Biochemist: Which surface of the target does this antibody cover?

Structural biologist: A mostly helical face of a chemoreceptor zinc-binding domain-containing protein from Methylococcaceae. The structures and binding effects all come from computation, with nothing measured.

Biochemist: The target sequence is: MISFSNYMVQHVLYINGIQKCLKQHTEFNHKKPTECAFGKMFYADIKPKLDAFPKNKQDVIHELEQTHTAFHNAALRISHDNPDIEAAKQDAWLYSSKLINLLNGLEKM

The starting Fv, numbered sequentially along each chain, is: VH: QVQLVQSGAEVKKPGASVKVSCKGSGYNFARYFIHWVRQAPGQRLEWIGEINAYLGLKYYNQKFKGRVTLTVDISASTAYMELSSLRSEDTAVYYCARLSPVSLLPAGLSVWGQGTLVTVSS VL: DVVMTQSPLSLPVTPGEPASISCRSSQSSILSFLLNNLNWYLQKPGQSPQLLIYGISDRASGVPDRFSGSGSGTDFTLKISRVEAEDVGVYYCMQNLLGSATFGQGTKVEIK

Structure prediction before any mutation:
Amino acid sequence: MISFSNYMVQHVLYINGIQKCLKQHTEFNHKKPTECAFGKMFYADIKPKLDAFPKNKQDVIHELEQTHTAFHNAALRISHDNPDIEAAKQDAWLYSSKLINLLNGLEKM
Amino acid sequence: QVQLVQSGAEVKKPGASVKVSCKGSGYNFARYFIHWVRQAPGQRLEWIGEINAYLGLKYYNQKFKGRVTLTVDISASTAYMELSSLRSEDTAVYYCARLSPVSLLPAGLSVWGQGTLVTVSS
Amino acid sequence: DVVMTQSPLSLPVTPGEPASISCRSSQSSILSFLLNNLNWYLQKPGQSPQLLIYGISDRASGVPDRFSGSGSGTDFTLKISRVEAEDVGVYYCMQNLLGSATFGQGTKVEIK
């Protein structure tokens, strides 16, 4: 049985890791979307079984994948040597917010 | 300087609608969540909902049973809260506030509008 | 739905004395625990609310260090180490989980 709550936990742990590095003025070891714990579970457990979900749920899972990728693309720009770091933080936050909302919706479906 | 300026006080009859505006300045308006909060006389703060125009995200307190609609006019840097089917218990000061993340996690509502009194009376 | 319960609801104080306000969430999800997203606001008479504390314990810009926040899980505390006359007003805790936010009932702090 797939639990979308586990995906929420892994995403929030990833954010907390970035937050810790920001507070300590250290650099976070950013991962590609396929390399984080969320991605490892998603591409092992959800993506290969996508056709087994109802069509409306398939559409949300596709949006989840796109949003997770967009989050990582924004998060990669969070570096202390990036003059646009504040925009990167804002983008990562917005995609994170959307990701959590999609996961909550999936959990209720 | 980051500011939120709201429209003026309104007097409405039960069953009518009200649309309160919240104009932001001093920042990239579309990228931040705008929250709406109300306070009836002598009562606690009550969360109504939030909106972010950049990603098209809208969230509502279920208490309002679909009576509330949040919108943003990006070109005018203005958010709107429309509350329909007004009742006397909707008499309150309505605030907009900007979520200002200090980190990647949700931060607090650091910038507030001045409030808009909406009075619903027969 | 989450209910935030503040105690006390009324807190008369003498200037120079400490004050403590508690806030309890009716439910703790793993997400609420991990987000640490508990805020405190002060609404002075006739004013809009102002942010004091975010993230359970972080002071907002310009907030004096006599204000401190603590807690975890479902139990949170705001402390004022030495109350000053300008600290009167209503204090609200707020838990913000994306797409859902809830204020406590408020604690009215006033001079004895």

What happens with heavy-chain Y32K and light-chain D58P?

Structural biologist: Tyr32 rests against target Gln90, and Asp58 forms a salt bridge with target Lys23. Predicted binding is unchanged, so the start remains our reference, the best design so far. Lys32 only grazes Gln90 and the salt bridge disappears, suggesting that neither original contact is essential.

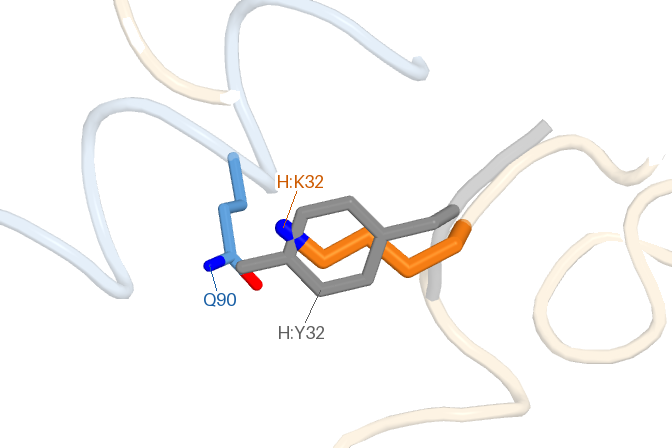
Heavy-chain Y32K beside target Gln90, with the old side chain gray, the new one orange and the target blue. The close-ups each come from a single predicted structure, whose polar contacts are dashed; a bond that most other predictions lack is treated as absent in the text.

Biochemist: How about heavy-chain L55E?

Structural biologist: Leu55, in CDR-H2, lies against target Leu94 and Tyr95. The replacement reduces predicted binding. No reliable bound structure emerges, but burying a carboxylate against those hydrophobic neighbors would probably be costly.

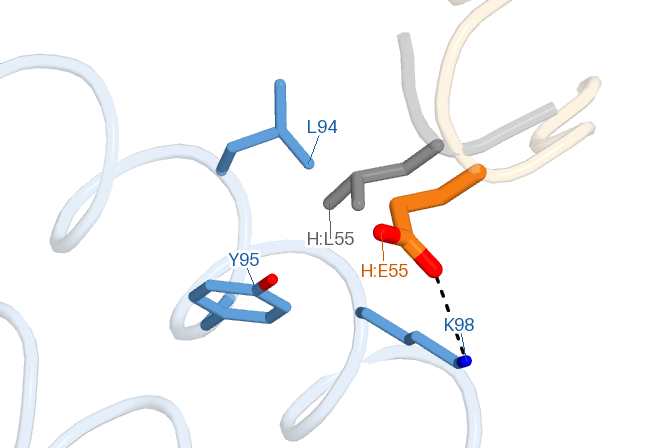
Heavy-chain L55E with target Leu94, Tyr95 and Lys98.

Biochemist: And heavy-chain Y54R with light-chain L34S?

Structural biologist: Tyr54 touches target Leu94, while Leu34, in CDR-L1, covers target Val9 and Val12. Predicted binding is reduced, and the antibody's placement is uncertain. Both replacements put polar groups at hydrophobic contacts, so either could be responsible.

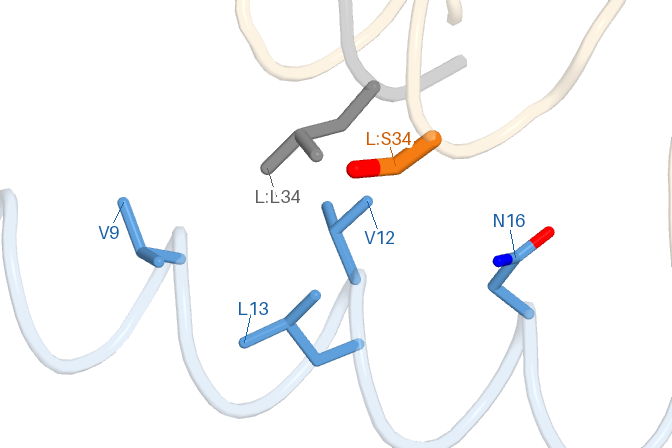
Light-chain L34S with target Val9, Val12, Leu13 and Asn16.

Biochemist: What does heavy-chain S103L do in CDR-H3?

Structural biologist: Ser103 hydrogen-bonds to target Gln19. This round leaves predicted binding unchanged. Leucine still touches Gln19 without the hydrogen bond, so that bond may be worth little.

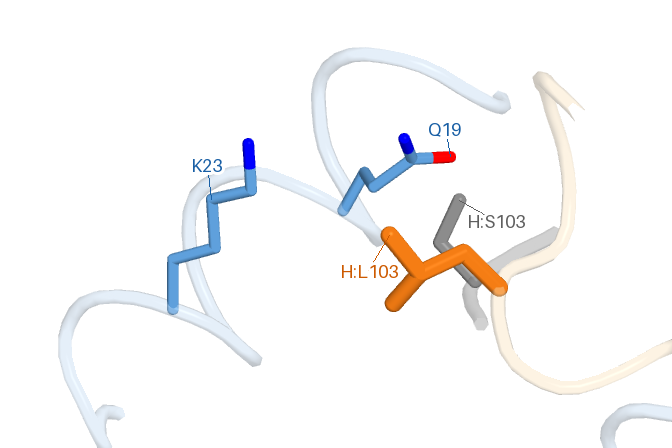
Heavy-chain S103L near target Gln19 and Lys23.

Biochemist: What about heavy-chain R31Y and F33M, both in CDR-H1?

Structural biologist: Arg31 makes a salt bridge with target Asp91 and a backbone hydrogen bond to target Gln90. Phe33 meets target Leu94. Together the replacements reduce predicted binding, leaving no trustworthy arrangement to inspect. Losing either the charge pair or the ring against Leu94 could explain it.

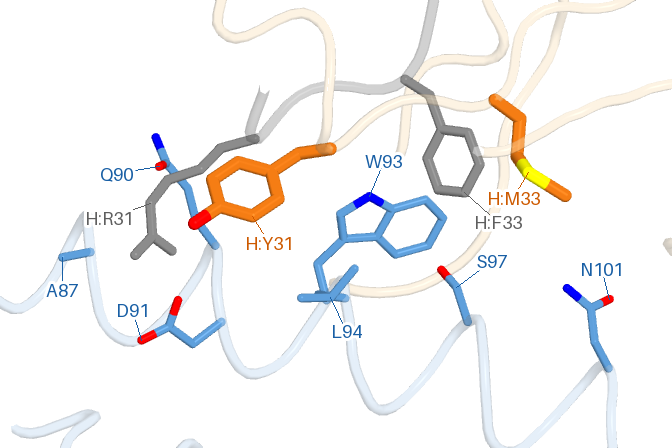
Heavy-chain R31Y and F33M with target Gln90, Asp91, Trp93 and Leu94.

Biochemist: How do heavy-chain Y32I and P101L fare?

Structural biologist: Tyr32 contacts target Gln90, and Pro101, in CDR-H3, sits against target Trp93. Predicted binding is greatly improved, and this pair becomes the reference. Leu101 reaches both Gln90 and Trp93, while Ile32 has no lasting contact. The gain comes despite heavy-chain Tyr54 and Leu99 losing contacts and heavy-chain Ser103 losing its hydrogen bond. Leucine's reach or freer backbone may help, but neither replacement is tested alone.

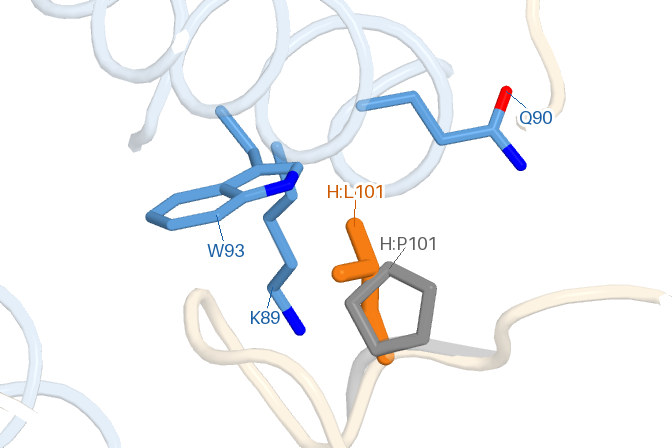
Heavy-chain P101L with target Lys89, Gln90 and Trp93.

Biochemist: From there, what about heavy-chain L104Y with light-chain I30L?

Structural biologist: Leu104 nestles among target Ile15, Ile18 and Lys89, its backbone hydrogen-bonded to target Gln19. Ile30 touches target Val9. Predicted binding is reduced. Tyr104 touches more of the target, including Leu22, Ile78 and Trp93, and Leu30 adds target Ser5, but the backbone bond is gone. Perhaps the larger ring displaces the loop, though the light-chain replacement could also contribute. More contact need not mean a better fit.

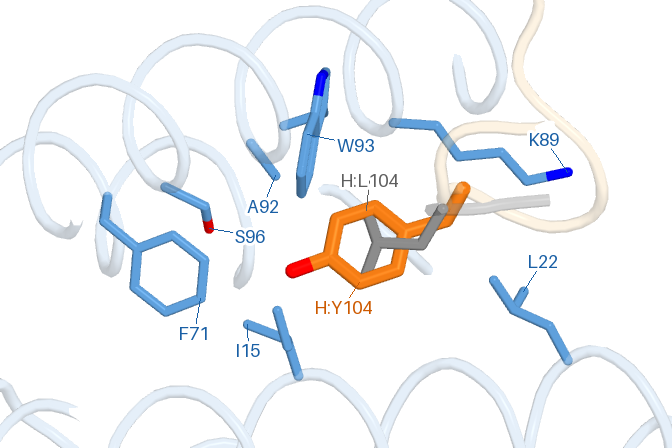
Heavy-chain L104Y among target Ile15, Leu22, Lys89, Ala92 and Trp93.

Biochemist: And heavy-chain L101F alone?

Structural biologist: Leu101 spans target Gln90 and Trp93. With phenylalanine, predicted binding is sharply reduced. The complex cannot be modelled with confidence, so I can only infer that a rigid ring is too bulky here.

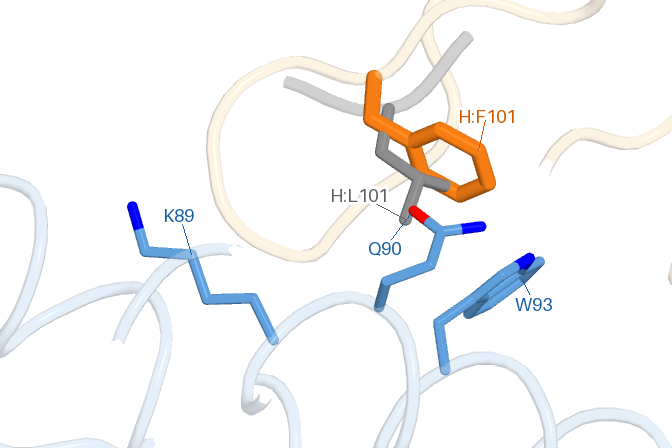
Heavy-chain L101F with target Lys89, Gln90 and Trp93.

Biochemist: What comes of heavy-chain R31E and Y59L?

Structural biologist: Arg31 pairs with target Asp91, and Tyr59, in CDR-H2, hydrogen-bonds to target Asn101. Predicted binding is greatly reduced, with no dependable structure. Glutamate would plausibly repel Asp91, although leucine also removes the tyrosine's hydrogen-bonding group.

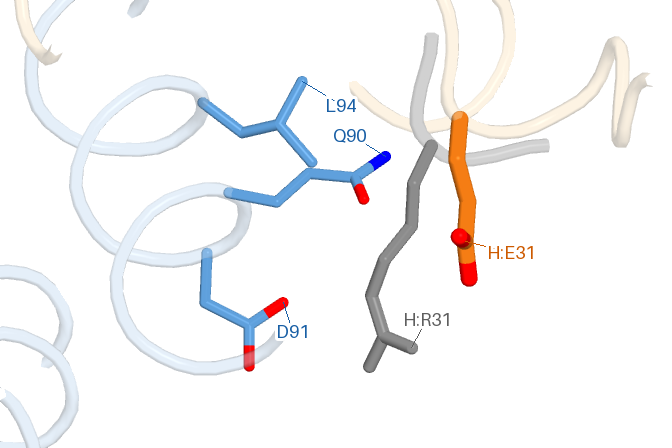
Heavy-chain R31E with target Gln90, Asp91 and Leu94.

Biochemist: What about heavy-chain S103G?

Structural biologist: In this reference, Ser103 only brushes target Gln19, Leu22 and Lys89. Predicted binding is improved, so glycine is carried forward. It makes just as little contact itself, but its neighbors gain: heavy-chain Leu104 settles against Gln19, and heavy-chain Leu105 against target Ile15 and Trp93. Glycine's backbone freedom probably lets the loop seat those leucines better.

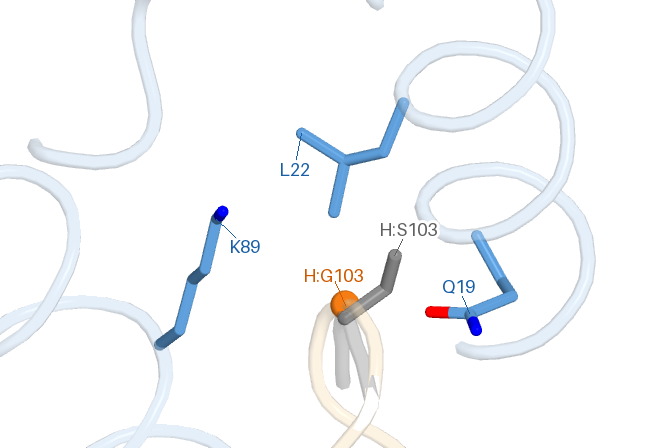
Heavy-chain S103G near target Gln19, Leu22 and Lys89.

Biochemist: How does heavy-chain L101E with light-chain L34F compare?

Structural biologist: Leu101 contacts target Gln90 and Trp93. Leu34 covers target Val9 and Val12, with a backbone hydrogen bond to target Asn16. Predicted binding is essentially unchanged, and the reference stays. Glu101 retains Trp93, Phe34 retains Val12 and Asn16, and heavy-chain Tyr54 gains a hydrogen bond to target Tyr95 amid other small shifts. Flexible glutamate may fit at 101 where a ring cannot, or gains and losses may cancel.

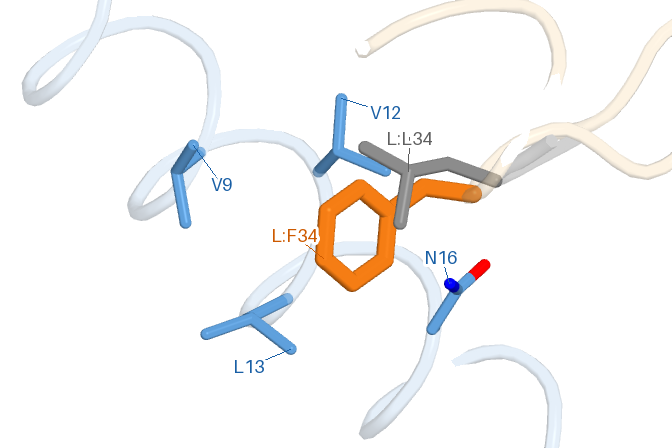
Light-chain L34F with target Val9, Val12, Leu13 and Asn16.

Biochemist: And light-chain L31S with L34V?

Structural biologist: Leu31 touches target Ile100, while Leu34 lies across target Val9 and Val12. This round reduces predicted binding. Ser31 makes no persistent contact, and Val34 keeps Val12 and its backbone bond but loses Val9. The shorter side chains probably leave hydrophobic surface uncovered.

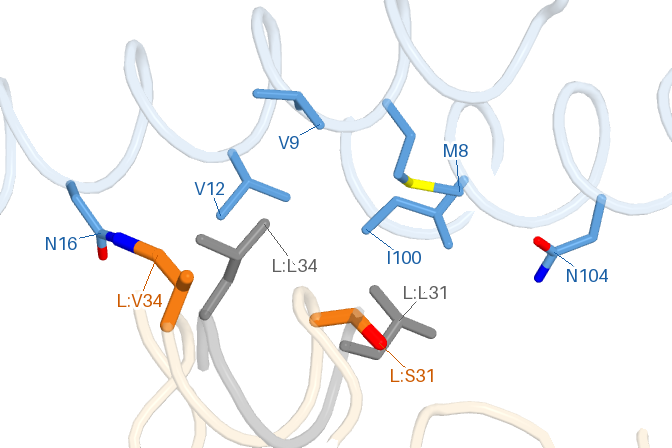
Light-chain L31S and L34V with target Met8, Val9, Val12, Asn16 and Ile100.

Biochemist: What does heavy-chain Y59R do?

Structural biologist: Tyr59 leans on target Asn101. Predicted binding is unchanged, so tyrosine stays. Arginine hydrogen-bonds to the side chain and backbone of target Ser97, while light-chain Leu98 loses Ser97 and light-chain Leu31 loses target Ile100. It looks like an even trade.

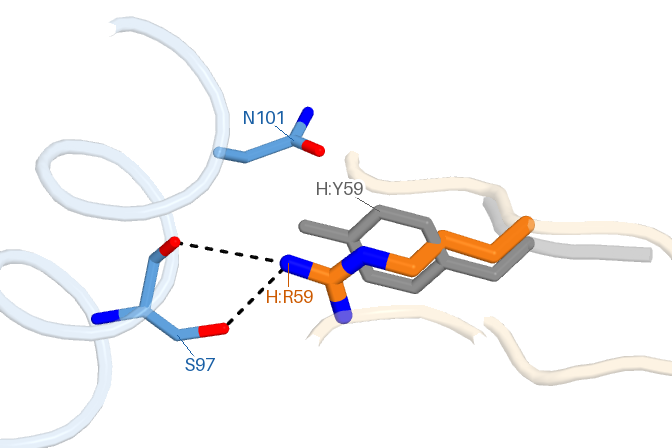
Heavy-chain Y59R with target Ser97 and Asn101.

Biochemist: How about heavy-chain R31T and G103A?

Structural biologist: Arg31 touches target Gln90 and Leu94 and pairs with target Asp91. Gly103 skims target Gln19, Leu22 and Lys89. Predicted binding is greatly reduced, and the bound geometry is unresolved. Threonine cannot make the salt bridge, and alanine may restrict the loop, but their effects cannot be separated.

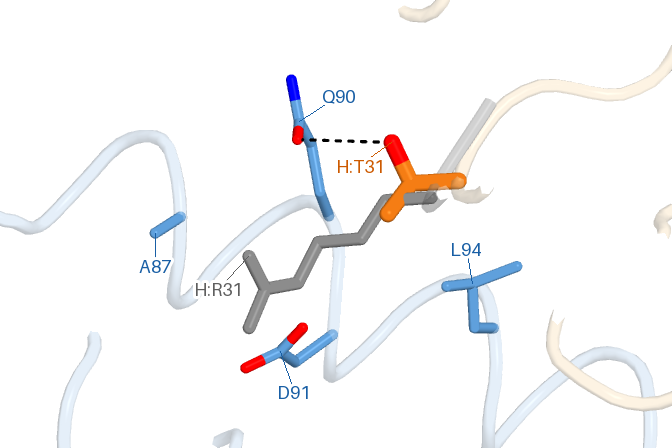
Heavy-chain R31T with target Ala87, Gln90, Asp91 and Leu94.

Biochemist: What happens with heavy-chain A53G and light-chain L98F?

Structural biologist: Ala53 has no consistent target contact, while Leu98, in CDR-L3, meets target Ser97 and Ile100. The pair improves predicted binding and joins the reference. Phe98 keeps those partners and adds target Val12 and Trp93. Nearby, light-chain Leu31 shifts from Ile100 to Val12, and light-chain Leu34 gains target Leu13. The ring plausibly bridges the helices, though Gly53, still out of contact, might help by relaxing its loop.

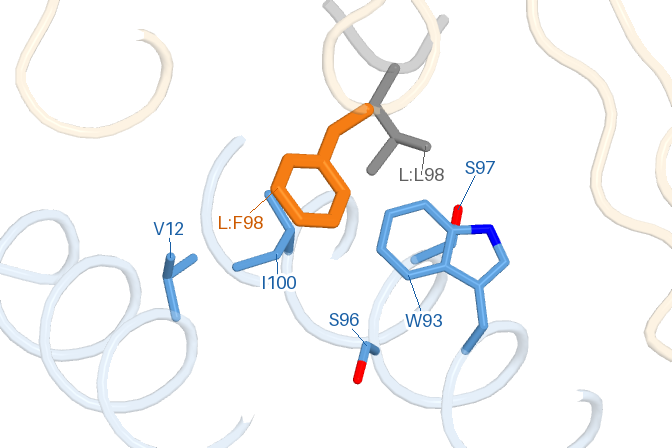
Light-chain L98F with target Val12, Trp93, Ser97 and Ile100.

Biochemist: And heavy-chain V102I with L105F?

Structural biologist: The backbone of Val102 hydrogen-bonds to target Gln19, and Leu105 contacts target Ile15, Gln19 and Trp93. Predicted binding is reduced. Those contacts survive and Phe105 adds target Asn16, but heavy-chain Leu104 no longer presses against Gln19. Crowding is possible, though the contacts do not clearly explain the result.

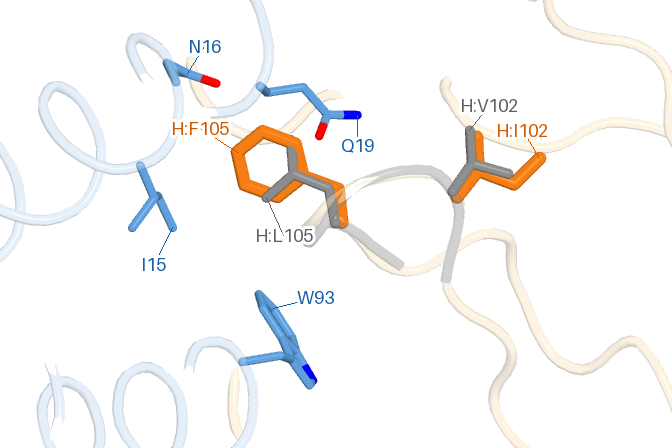
Heavy-chain V102I and L105F with target Ile15, Asn16, Gln19 and Trp93.

Biochemist: Which design ranks highest overall?

Structural biologist: The one with heavy-chain Y32I, A53G, P101L and S103G plus light-chain L98F. Its predicted binding is greatly improved over the start, and its interface is modelled confidently.

Its sequence is: VH: QVQLVQSGAEVKKPGASVKVSCKGSGYNFARIFIHWVRQAPGQRLEWIGEINGYLGLKYYNQKFKGRVTLTVDISASTAYMELSSLRSEDTAVYYCARLSLVGLLPAGLSVWGQGTLVTVSS VL: DVVMTQSPLSLPVTPGEPASISCRSSQSSILSFLLNNLNWYLQKPGQSPQLLIYGISDRASGVPDRFSGSGSGTDFTLKISRVEAEDVGVYYCMQNLFGSATFGQGTKVEIK

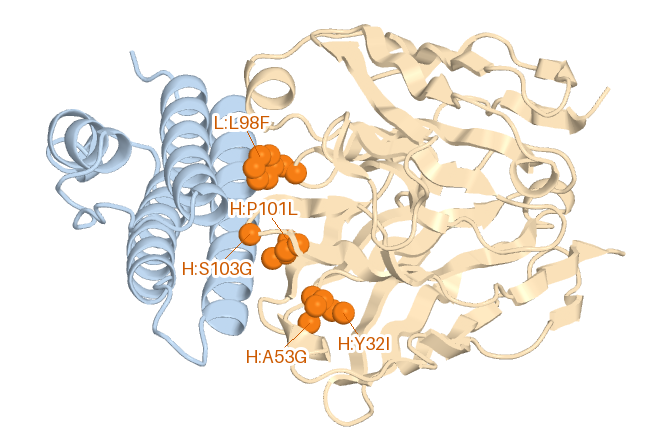
The whole final complex, with the target pale blue, the antibody pale orange and side chains that differ from the start as orange spheres.

Biochemist: So what does this target want from a binder?

Structural biologist: The predictions favor well-fitted hydrophobic side chains around target Trp93 and Ile15, supplied by heavy-chain Leu101, Leu104, Leu105 and Pro106. They favor glycine at heavy-chain 103, flanked by backbone hydrogen bonds to target Gln19. Light-chain Phe98, introduced alongside heavy-chain Gly53, links Trp93 to the patch around target Val12, which light-chain Leu31 and Leu34 also cover. Heavy-chain Phe33, Tyr54 and Leu55 surround target Leu94.

They also favor keeping heavy-chain Arg31 opposite target Asp91: every variant lacking it has reduced predicted binding, though each carries a second replacement. Heavy-chain positions 32 and 59 appear more tolerant.

The clearest things to avoid are glutamate at heavy-chain 55 and phenylalanine at heavy-chain 101. Paired replacements also argue, less firmly, against aromatic rings at heavy-chain 104 and 105, and against shortening light-chain Leu31 and Leu34.